# Reading the interface of a minibinder against a plant glutathione S-transferase

The surface this binder covers is the target's N-terminal β-strand, the helix that follows it, and a partly hydrophobic patch alongside. The target is a glutathione S-transferase from a flowering plant (Mesangiospermae). The 84-residue minibinder lays its first and third strands along either side of the target strand and rests its first helix against the target helix.

Target sequence: MADEVALLDFWPSPFGMRLRIALAEKAPLLPSDPYHRAQARFWADFVDKKVYELGRKIRTEKGEAKEAAKEFIESLKLLEEQLGDKAYFGGDKLGFVDVALIPFYSWFKAYETFGNLNIDTQCPKFIAWAKRCLLKESISKSIPDRDKVYEFYVEIRRKLGIE

Starting binder: MSDFKETKLKPVDLELVKKLARLFKIYSHFLEFSDGKPVVLSSDRPLSPEEIKEIVEEYLGSPVELEISRDEDGFIFVKVREKN

Modelled complex:
Amino acid sequence: MADEVALLDFWPSPFGMRLRIALAEKAPLLPSDPYHRAQARFWADFVDKKVYELGRKIRTEKGEAKEAAKEFIESLKLLEEQLGDKAYFGGDKLGFVDVALIPFYSWFKAYETFGNLNIDTQCPKFIAWAKRCLLKESISKSIPDRDKVYEFYVEIRRKLGIE
Amino acid sequence: MSDFKETKLKPVDLELVKKLARLFKIYSHFLEFSDGKPVVLSSDRPLSPEEIKEIVEEYLGSPVELEISRDEDGFIFVKVREKN
């Protein structure tokens, strides 16, 4: 009988993707050290307040898309600086910040299209990091192709009449 | 259900879902249908009772009534009854 539970989440939602990734990893994501735990929480909050919010503005707000796009790129560059020479934000392994951030890569085609951006050229270390993450099965099985998210979003705009 | 992805979990994963929801600030709603099947509905923002009803009706393919409360851990708990 009910030997299983169904998880329902909105398939292009970056937050649902975080949950799917973390469930596939099943490993501790936060460091035990209080200082590094606080840093991980700070940067995950930065992702929510900057990457998520600016990405939303880029794809939804015509009059503010250009300014939001500039701030979006600067936010990614700050994340590149925080990444430094590490393979992941968690160091040698995926950590909390990596899981919080990687889902937004799936939205990059939408962001580039509506924000008139080229993230590959403007943030090459970020792109290298994203491609490293995608080599992990927990990531590649949990986030959709950028083209599919873009096609979904274009169709949503058409249905709502906000072309 | 074209916009919602269904993922199969085991009952032991429910506590992990609660832990992850708090860590990532994900809103999770714990649904119980009349057949006892547990379903977790997760979203990036609070859902109104009407939004939950619409999602559940689409998932089941039939009209429903909801009884919304909180469980002992403080998560939103929803009993789902089909209208007939």

Every structure and binding outcome here comes from computer prediction, not from experiment. Mutations are always in the binder, and each trial is made on, and compared with, the best design so far.

## Trial 1: K5Q and S28V

Binder K5, in the first strand, makes a backbone hydrogen bond with target D9 and lies against target W11 and R20. S28, in the second strand, has no lasting contact with the target.

Following K5Q and S28V, the binder is predicted to bind much more tightly, and both are carried forward. Q5 keeps the D9 and W11 contacts but leaves R20, while V28 stays off the interface. Removing a positive charge near an arginine may help, as may valine's preference for strands, but the two effects cannot be separated.

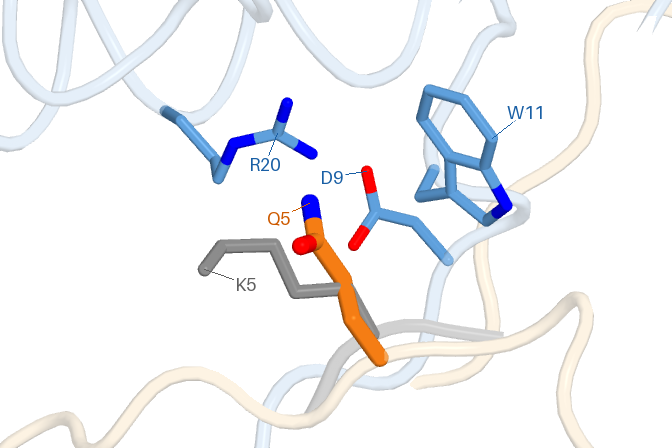
K5Q with target D9, W11 and R20, showing the old side chain in gray, the new one in orange and target residues in blue. Here and below, any dashes link polar atoms that lie close in one sampled model; some don't hold up in repeat predictions, and the text doesn't count them.

## Trial 2: S42A

Binder S42, in the third strand, hydrogen-bonds to target L8 through the backbone.

The predicted verdict on S42A is that binding holds steady, so serine stays. Alanine makes the same backbone bond, which suggests the hydroxyl adds little.

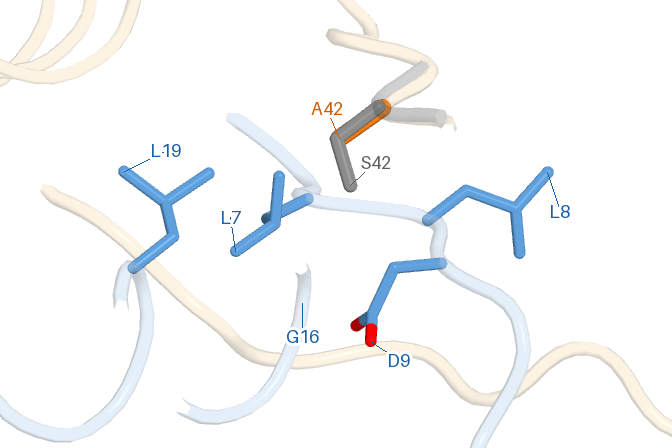
S42A with target L7, L8, D9, G16 and L19.

## Trial 3: K8E and V40W

Binder K8 forms a salt bridge with target E4. V40, in the third strand, makes backbone bonds with target A6 and L8 and touches target L7.

In the model, this pair hurts binding. E8 puts a negative charge beside target E4. W40 keeps its backbone bonds but trades target L7 for V5, and the salt bridge from binder D13 to target K26 disappears. Repulsion and excess bulk are both plausible causes.

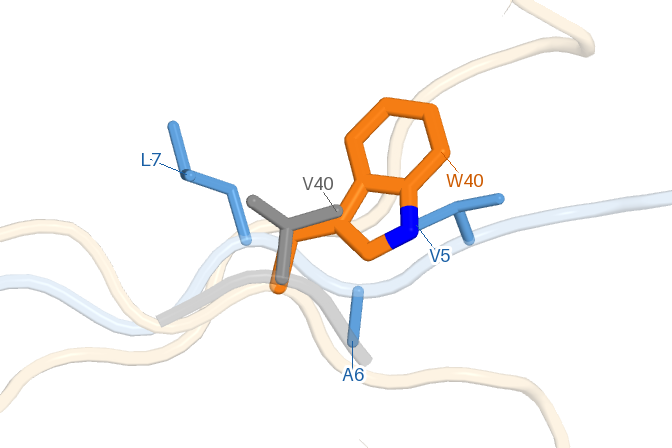
V40W with target V5, A6 and L7.

## Trial 4: D3N, L20M, K25V and L41T

Binder D3 touches target F10 and makes a backbone bond with W11. L20, in the first helix, sits against target L19, A22 and L23. K25 pairs with target D45, and L41 touches target L8.

This variant is expected to bind far worse. N3 and T41 keep their contacts, but M20 retains only target A22, V25 loses the salt bridge, and binder S42 loses its backbone bond. The cost probably comes from some mix of these losses.

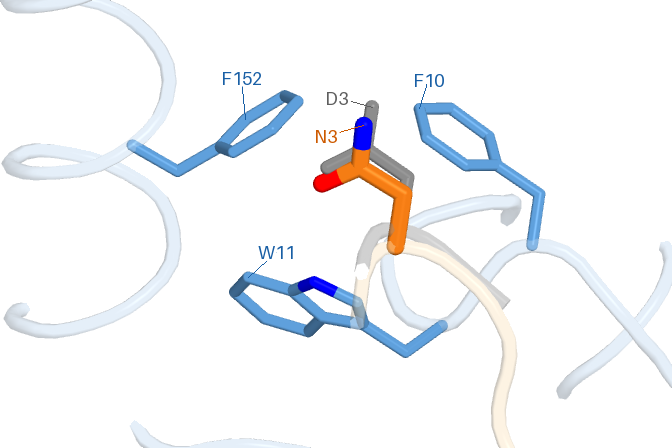
D3N with target F10, W11 and F152.

## Trial 5: D13E and V40Y

Binder D13, in the first helix, forms the salt bridge with target K26. V40 pairs with the target strand and touches its L7.

The change seems to hurt predicted binding. E13 keeps the charge but loses the bridge, so side-chain length may matter. Y40, like tryptophan before it, shifts to target V5, while binder P11 and L14 lose touch with that residue. An aromatic ring here may displace its neighbors.

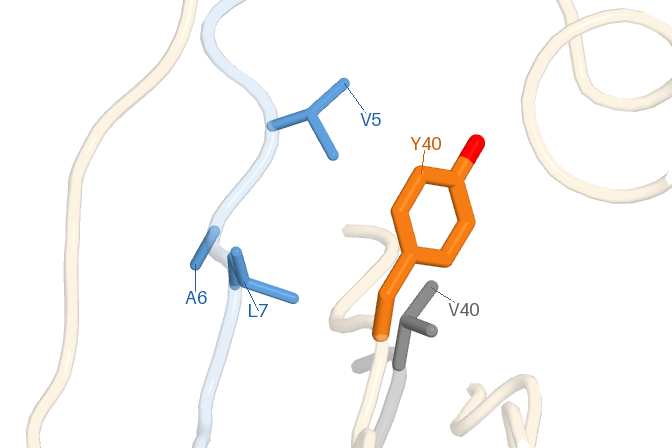
V40Y with target V5, A6 and L7.

## Trial 6: F4R, K8Y, P11N and S42W

Binder F4 lies across target L8, D9 and F10, and K8 pairs with target E4. P11 touches target D3 and V5, while S42 bonds to the backbone of target L8.

As far as predicted binding goes, this set is strongly detrimental. R4 keeps the same neighbors, Y8 gives up the salt bridge for target A6, and N11 makes a backbone bond with target D3. W42 reaches target L7, D9 and G16 and hydrogen-bonds to D9, but loses the L8 bond. Binder D3 also loses its bond to target W11. The new contacts apparently cannot make up for disrupted pairing.

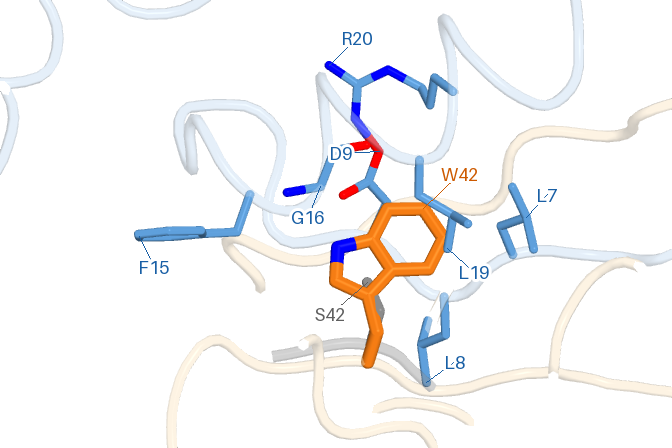
S42W with target L7, L8, D9, F15, G16, L19 and R20.

## Trial 7: S42W and D44F

Binder S42 makes its backbone bond with target L8, and D44, in the following loop, touches target F15.

With these two mutations, the binder is predicted to bind much less tightly. F44 still touches F15. W42 spreads over target D9, S13, F15, G16 and L19, again without the L8 bond, and binder K25 loses target D45. Tryptophan may be too large to fit while the strands stay paired, although it is never tested alone.

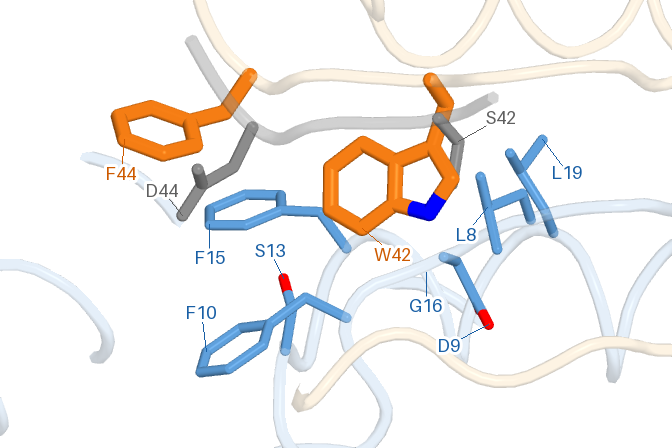
S42W and D44F with target L8, D9, F10, S13, F15, G16 and L19.

## Trial 8: T7W, V39F, S42I and Y59V

Binder T7 touches target L7 and bonds to its backbone, and V39 touches target A6. S42 and Y59, the latter in the second helix, both contact target L8.

The computed verdict is much worse binding. All four positions keep their contacts, with W7 adding target R20 and I42 adding target L7 and L19. However, binder L9 loses target L23, and the bridge from binder D13 to target K26 breaks. The added bulk may shift the binder's first helix.

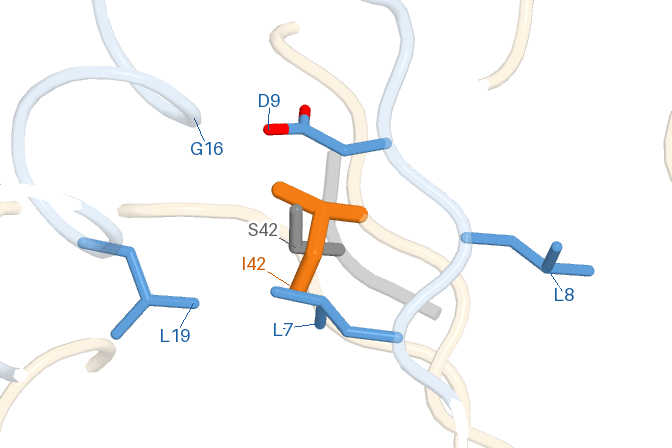
S42I with target L7, L8, D9, G16 and L19.

## Trial 9: L16Q

Binder L16, in the first helix, rests against target L23.

Modelled on its own, L16Q hurts binding. Glutamine only grazes L23, and the salt bridges to target E4 and K26 both vanish. A polar amide is a poor partner for leucine, so this hydrophobic contact likely helps seat the helix.

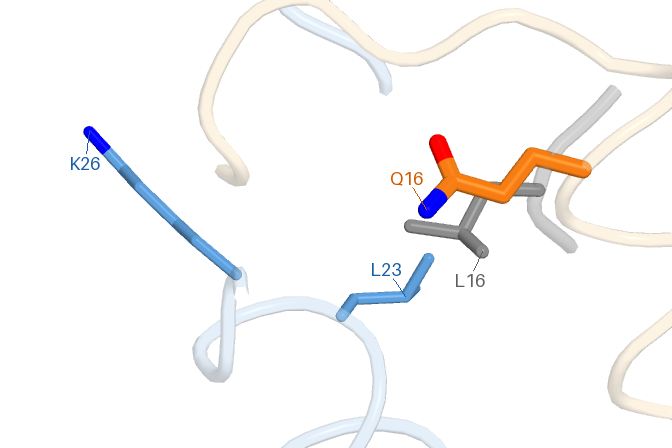
L16Q with target L23 and K26.

## Trial 10: V17L

Binder V17 also touches target L23.

The V17L variant is predicted to bind about equally well and is not kept. Leucine preserves the contact, while binder L16 gains target K26 and binder L20 loses target L19. Either aliphatic side chain seems adequate.

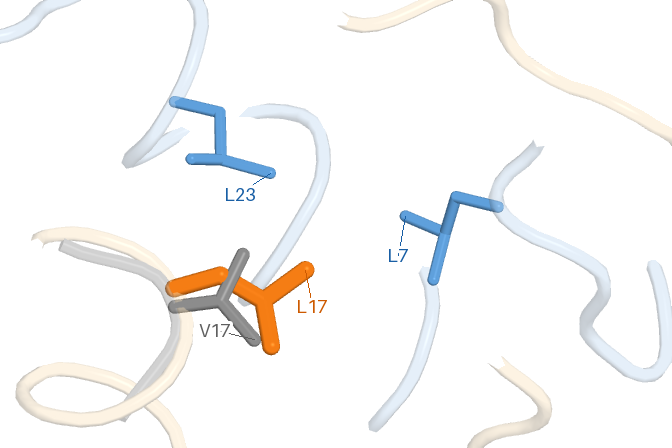
V17L with target L7 and L23.

## Trial 11: K10Y, P11L, D35P and P38L

Binder K10 only brushes target V5, P11 touches target D3 and V5, and D35 is off the interface. P38, in the third strand, touches target V5 and makes a backbone bond with A6.

Together, the changes appear to hurt in the model. Y10, L11 and P35 make no lasting target contact, and the bridge to target K26 is lost. L38 adds a backbone bond with target E4, and binder G36 bonds to target D3 and E4. The pairing grows longer, but losses around the first helix may outweigh that.

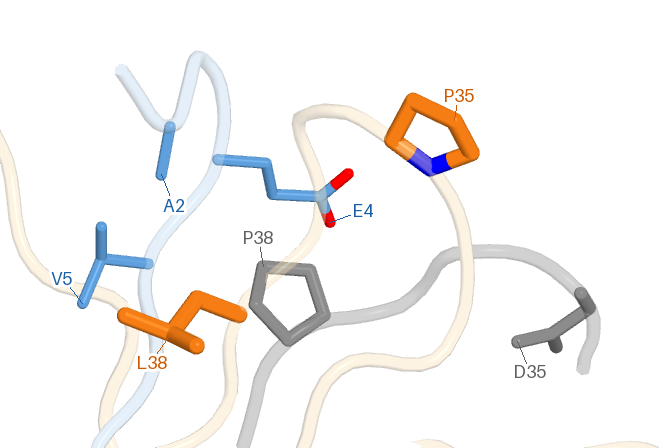
P38L and D35P with target A2, E4 and V5.

## Trial 12: L9N and D13N

Binder L9, just after the first strand, bonds to the backbone of target V5 and nestles among target V5, L7 and L23. D13 pairs with target K26.

For predicted binding, this pair is detrimental. N9 keeps the backbone bond but loses side-chain contact with V5, and it places a polar group among leucines. Uncharged N13 loses the salt bridge and only skims target A2. Either could explain the drop.

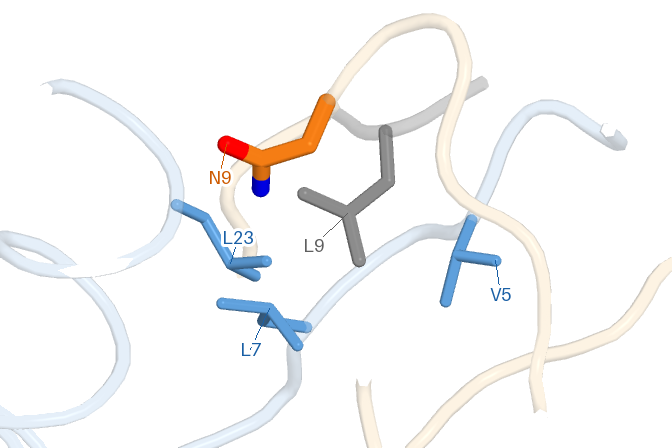
L9N with target V5, L7 and L23.

## Trial 13: M1S, F4Y, L23E and V40A

Binder M1 has no lasting target contact here, and F4 covers target L8, D9 and F10. Binder L23 touches target F96, while V40 bonds to target A6 and L8 and touches L7.

Following these mutations, the binder is predicted to bind more tightly, and all four are carried forward. S1 stays free, Y4 keeps the same neighbors, and E23 touches target L30 as well as F96. A40 keeps both backbone bonds without the L7 contact. Binder L9 gains target A6, and binder I26 gains target R18.

A smaller residue at 40 may let the binder settle closer, but no mutation can be credited individually. Binder K8 loses its salt bridge to target E4, so that bridge looks dispensable.

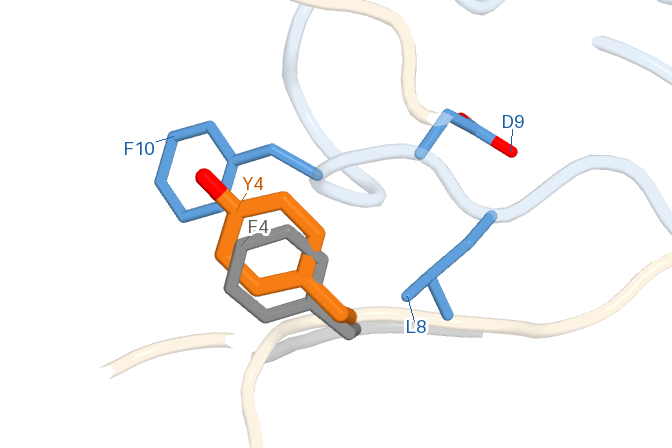
F4Y with target L8, D9 and F10.

## Trial 14: E6R, L14V, L16V and A40P

Binder E6, L14 and L16 touch target A6, V5 and L23, respectively. A40 makes backbone bonds with target A6 and L8.

The verdict from the model is weaker binding. R6 moves to target V5, V14 loses contact, and V16 scarcely reaches target L23. P40 touches target A6 and L7 but loses the bond to A6, as expected for a residue without a backbone NH. Both the shorter side chains and the missing bond probably contribute.

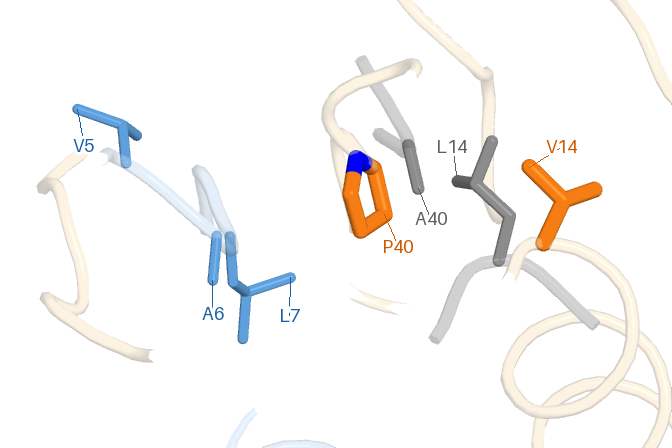
A40P and L14V with target V5, A6 and L7.

## Trial 15: P38I

Binder P38 touches target V5 and makes a backbone bond with A6.

Evaluated alone, P38I helps predicted binding and is carried forward. Isoleucine trades target V5 for A2, keeps the A6 bond and adds a backbone bond with target E4. Binder V39 also gains target L8.

Replacing proline supplies a backbone NH, which likely extends the strand pairing. Leucine makes the same bond in trial 11, where the accompanying mutations may mask a benefit.

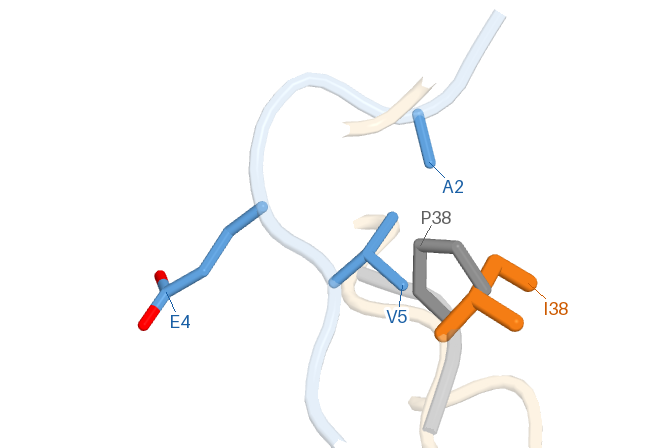
P38I with target A2, E4 and V5.

## Trial 16: L20V

Binder L20 sits against target L19, A22 and L23.

The L20V variant is expected to bind about as well, so leucine stays. Valine loses target L23 but keeps L19 and A22. Methionine in trial 4 also loses L19, which may matter more, though other mutations cloud that comparison.

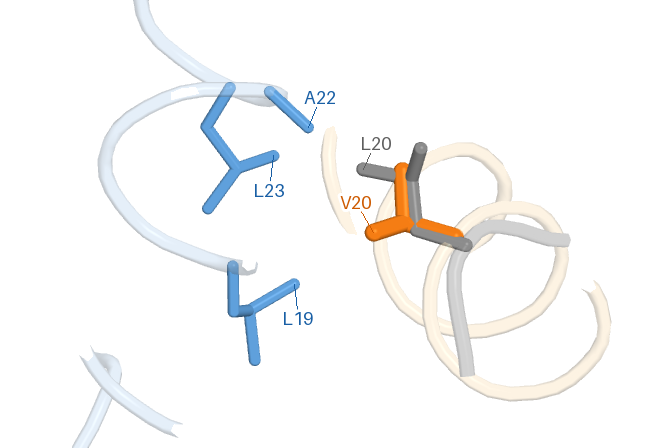
L20V with target L19, A22 and L23.

## Trial 17: E6D and L9F

Binder E6 touches target A6. L9 bonds to the backbone of target V5 and fits against target V5, A6 and L7.

This change seems to hurt predicted binding badly. D6 only brushes target L7 and L8. F9 keeps the backbone bond and the L7 contact but swings toward target R20, L23 and A24. Binder L14, V17 and D13 lose target V5, L23 and K26, respectively. The ring may wedge the helices apart, though aspartate's poor fit to strands could also contribute.

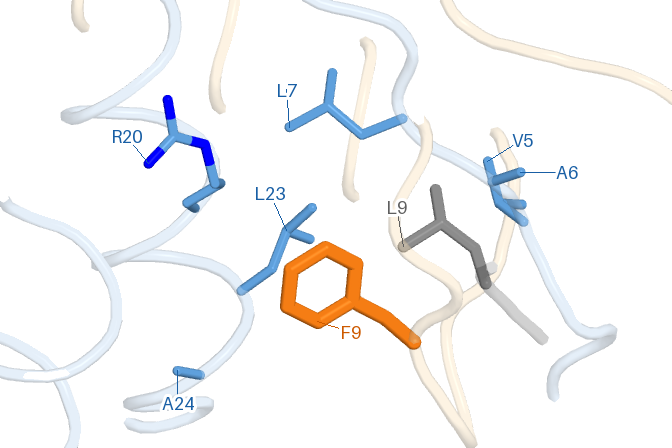
L9F with target V5, A6, L7, R20, L23 and A24.

## The final design and what this target wants

The best design overall comes from trial 15 and carries M1S, F4Y, K5Q, L23E, S28V, P38I and V40A. It is predicted to bind far better than the start, with a confidently modelled interface.

Final binder: SSDYQETKLKPVDLELVKKLAREFKIYVHFLEFSDGKIVALSSDRPLSPEEIKEIVEEYLGSPVELEISRDEDGFIFVKVREKN

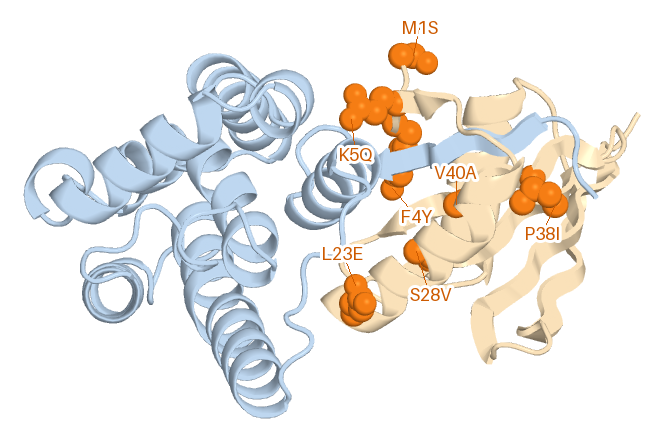
The whole final complex, with the target in pale blue, the binder in pale orange and side chains that differ from the start as orange spheres.

Above all, the predictions favor unbroken backbone pairing on both sides of the target strand, through binder positions 3, 5, 7 and 9 on one side and 38, 40 and 42 on the other. The clearest single gain is isoleucine in place of proline at 38. Small residues suit 40 and 42, and the best design has an aromatic residue at 4 and glutamine at 5.

Against target V5, L7, L19 and L23, the predictions favor medium-sized aliphatic side chains: leucine at binder 9, 14 and 16, and leucine or valine at 17 and 20. Binder F24, never mutated, covers the patch around target F96, V99 and A100. Binder D13 and K25 supply charges complementary to target K26 and D45, and every variant that loses either bridge is predicted to bind worse.

The changes to avoid are a polar residue at binder 16 and, judging from combined mutations only, proline at 40, large aromatics at 9, 40 or 42, and asparagine at 9. Extra side-chain contacts do not appear to pay when they cost a backbone bond or unseat the helix.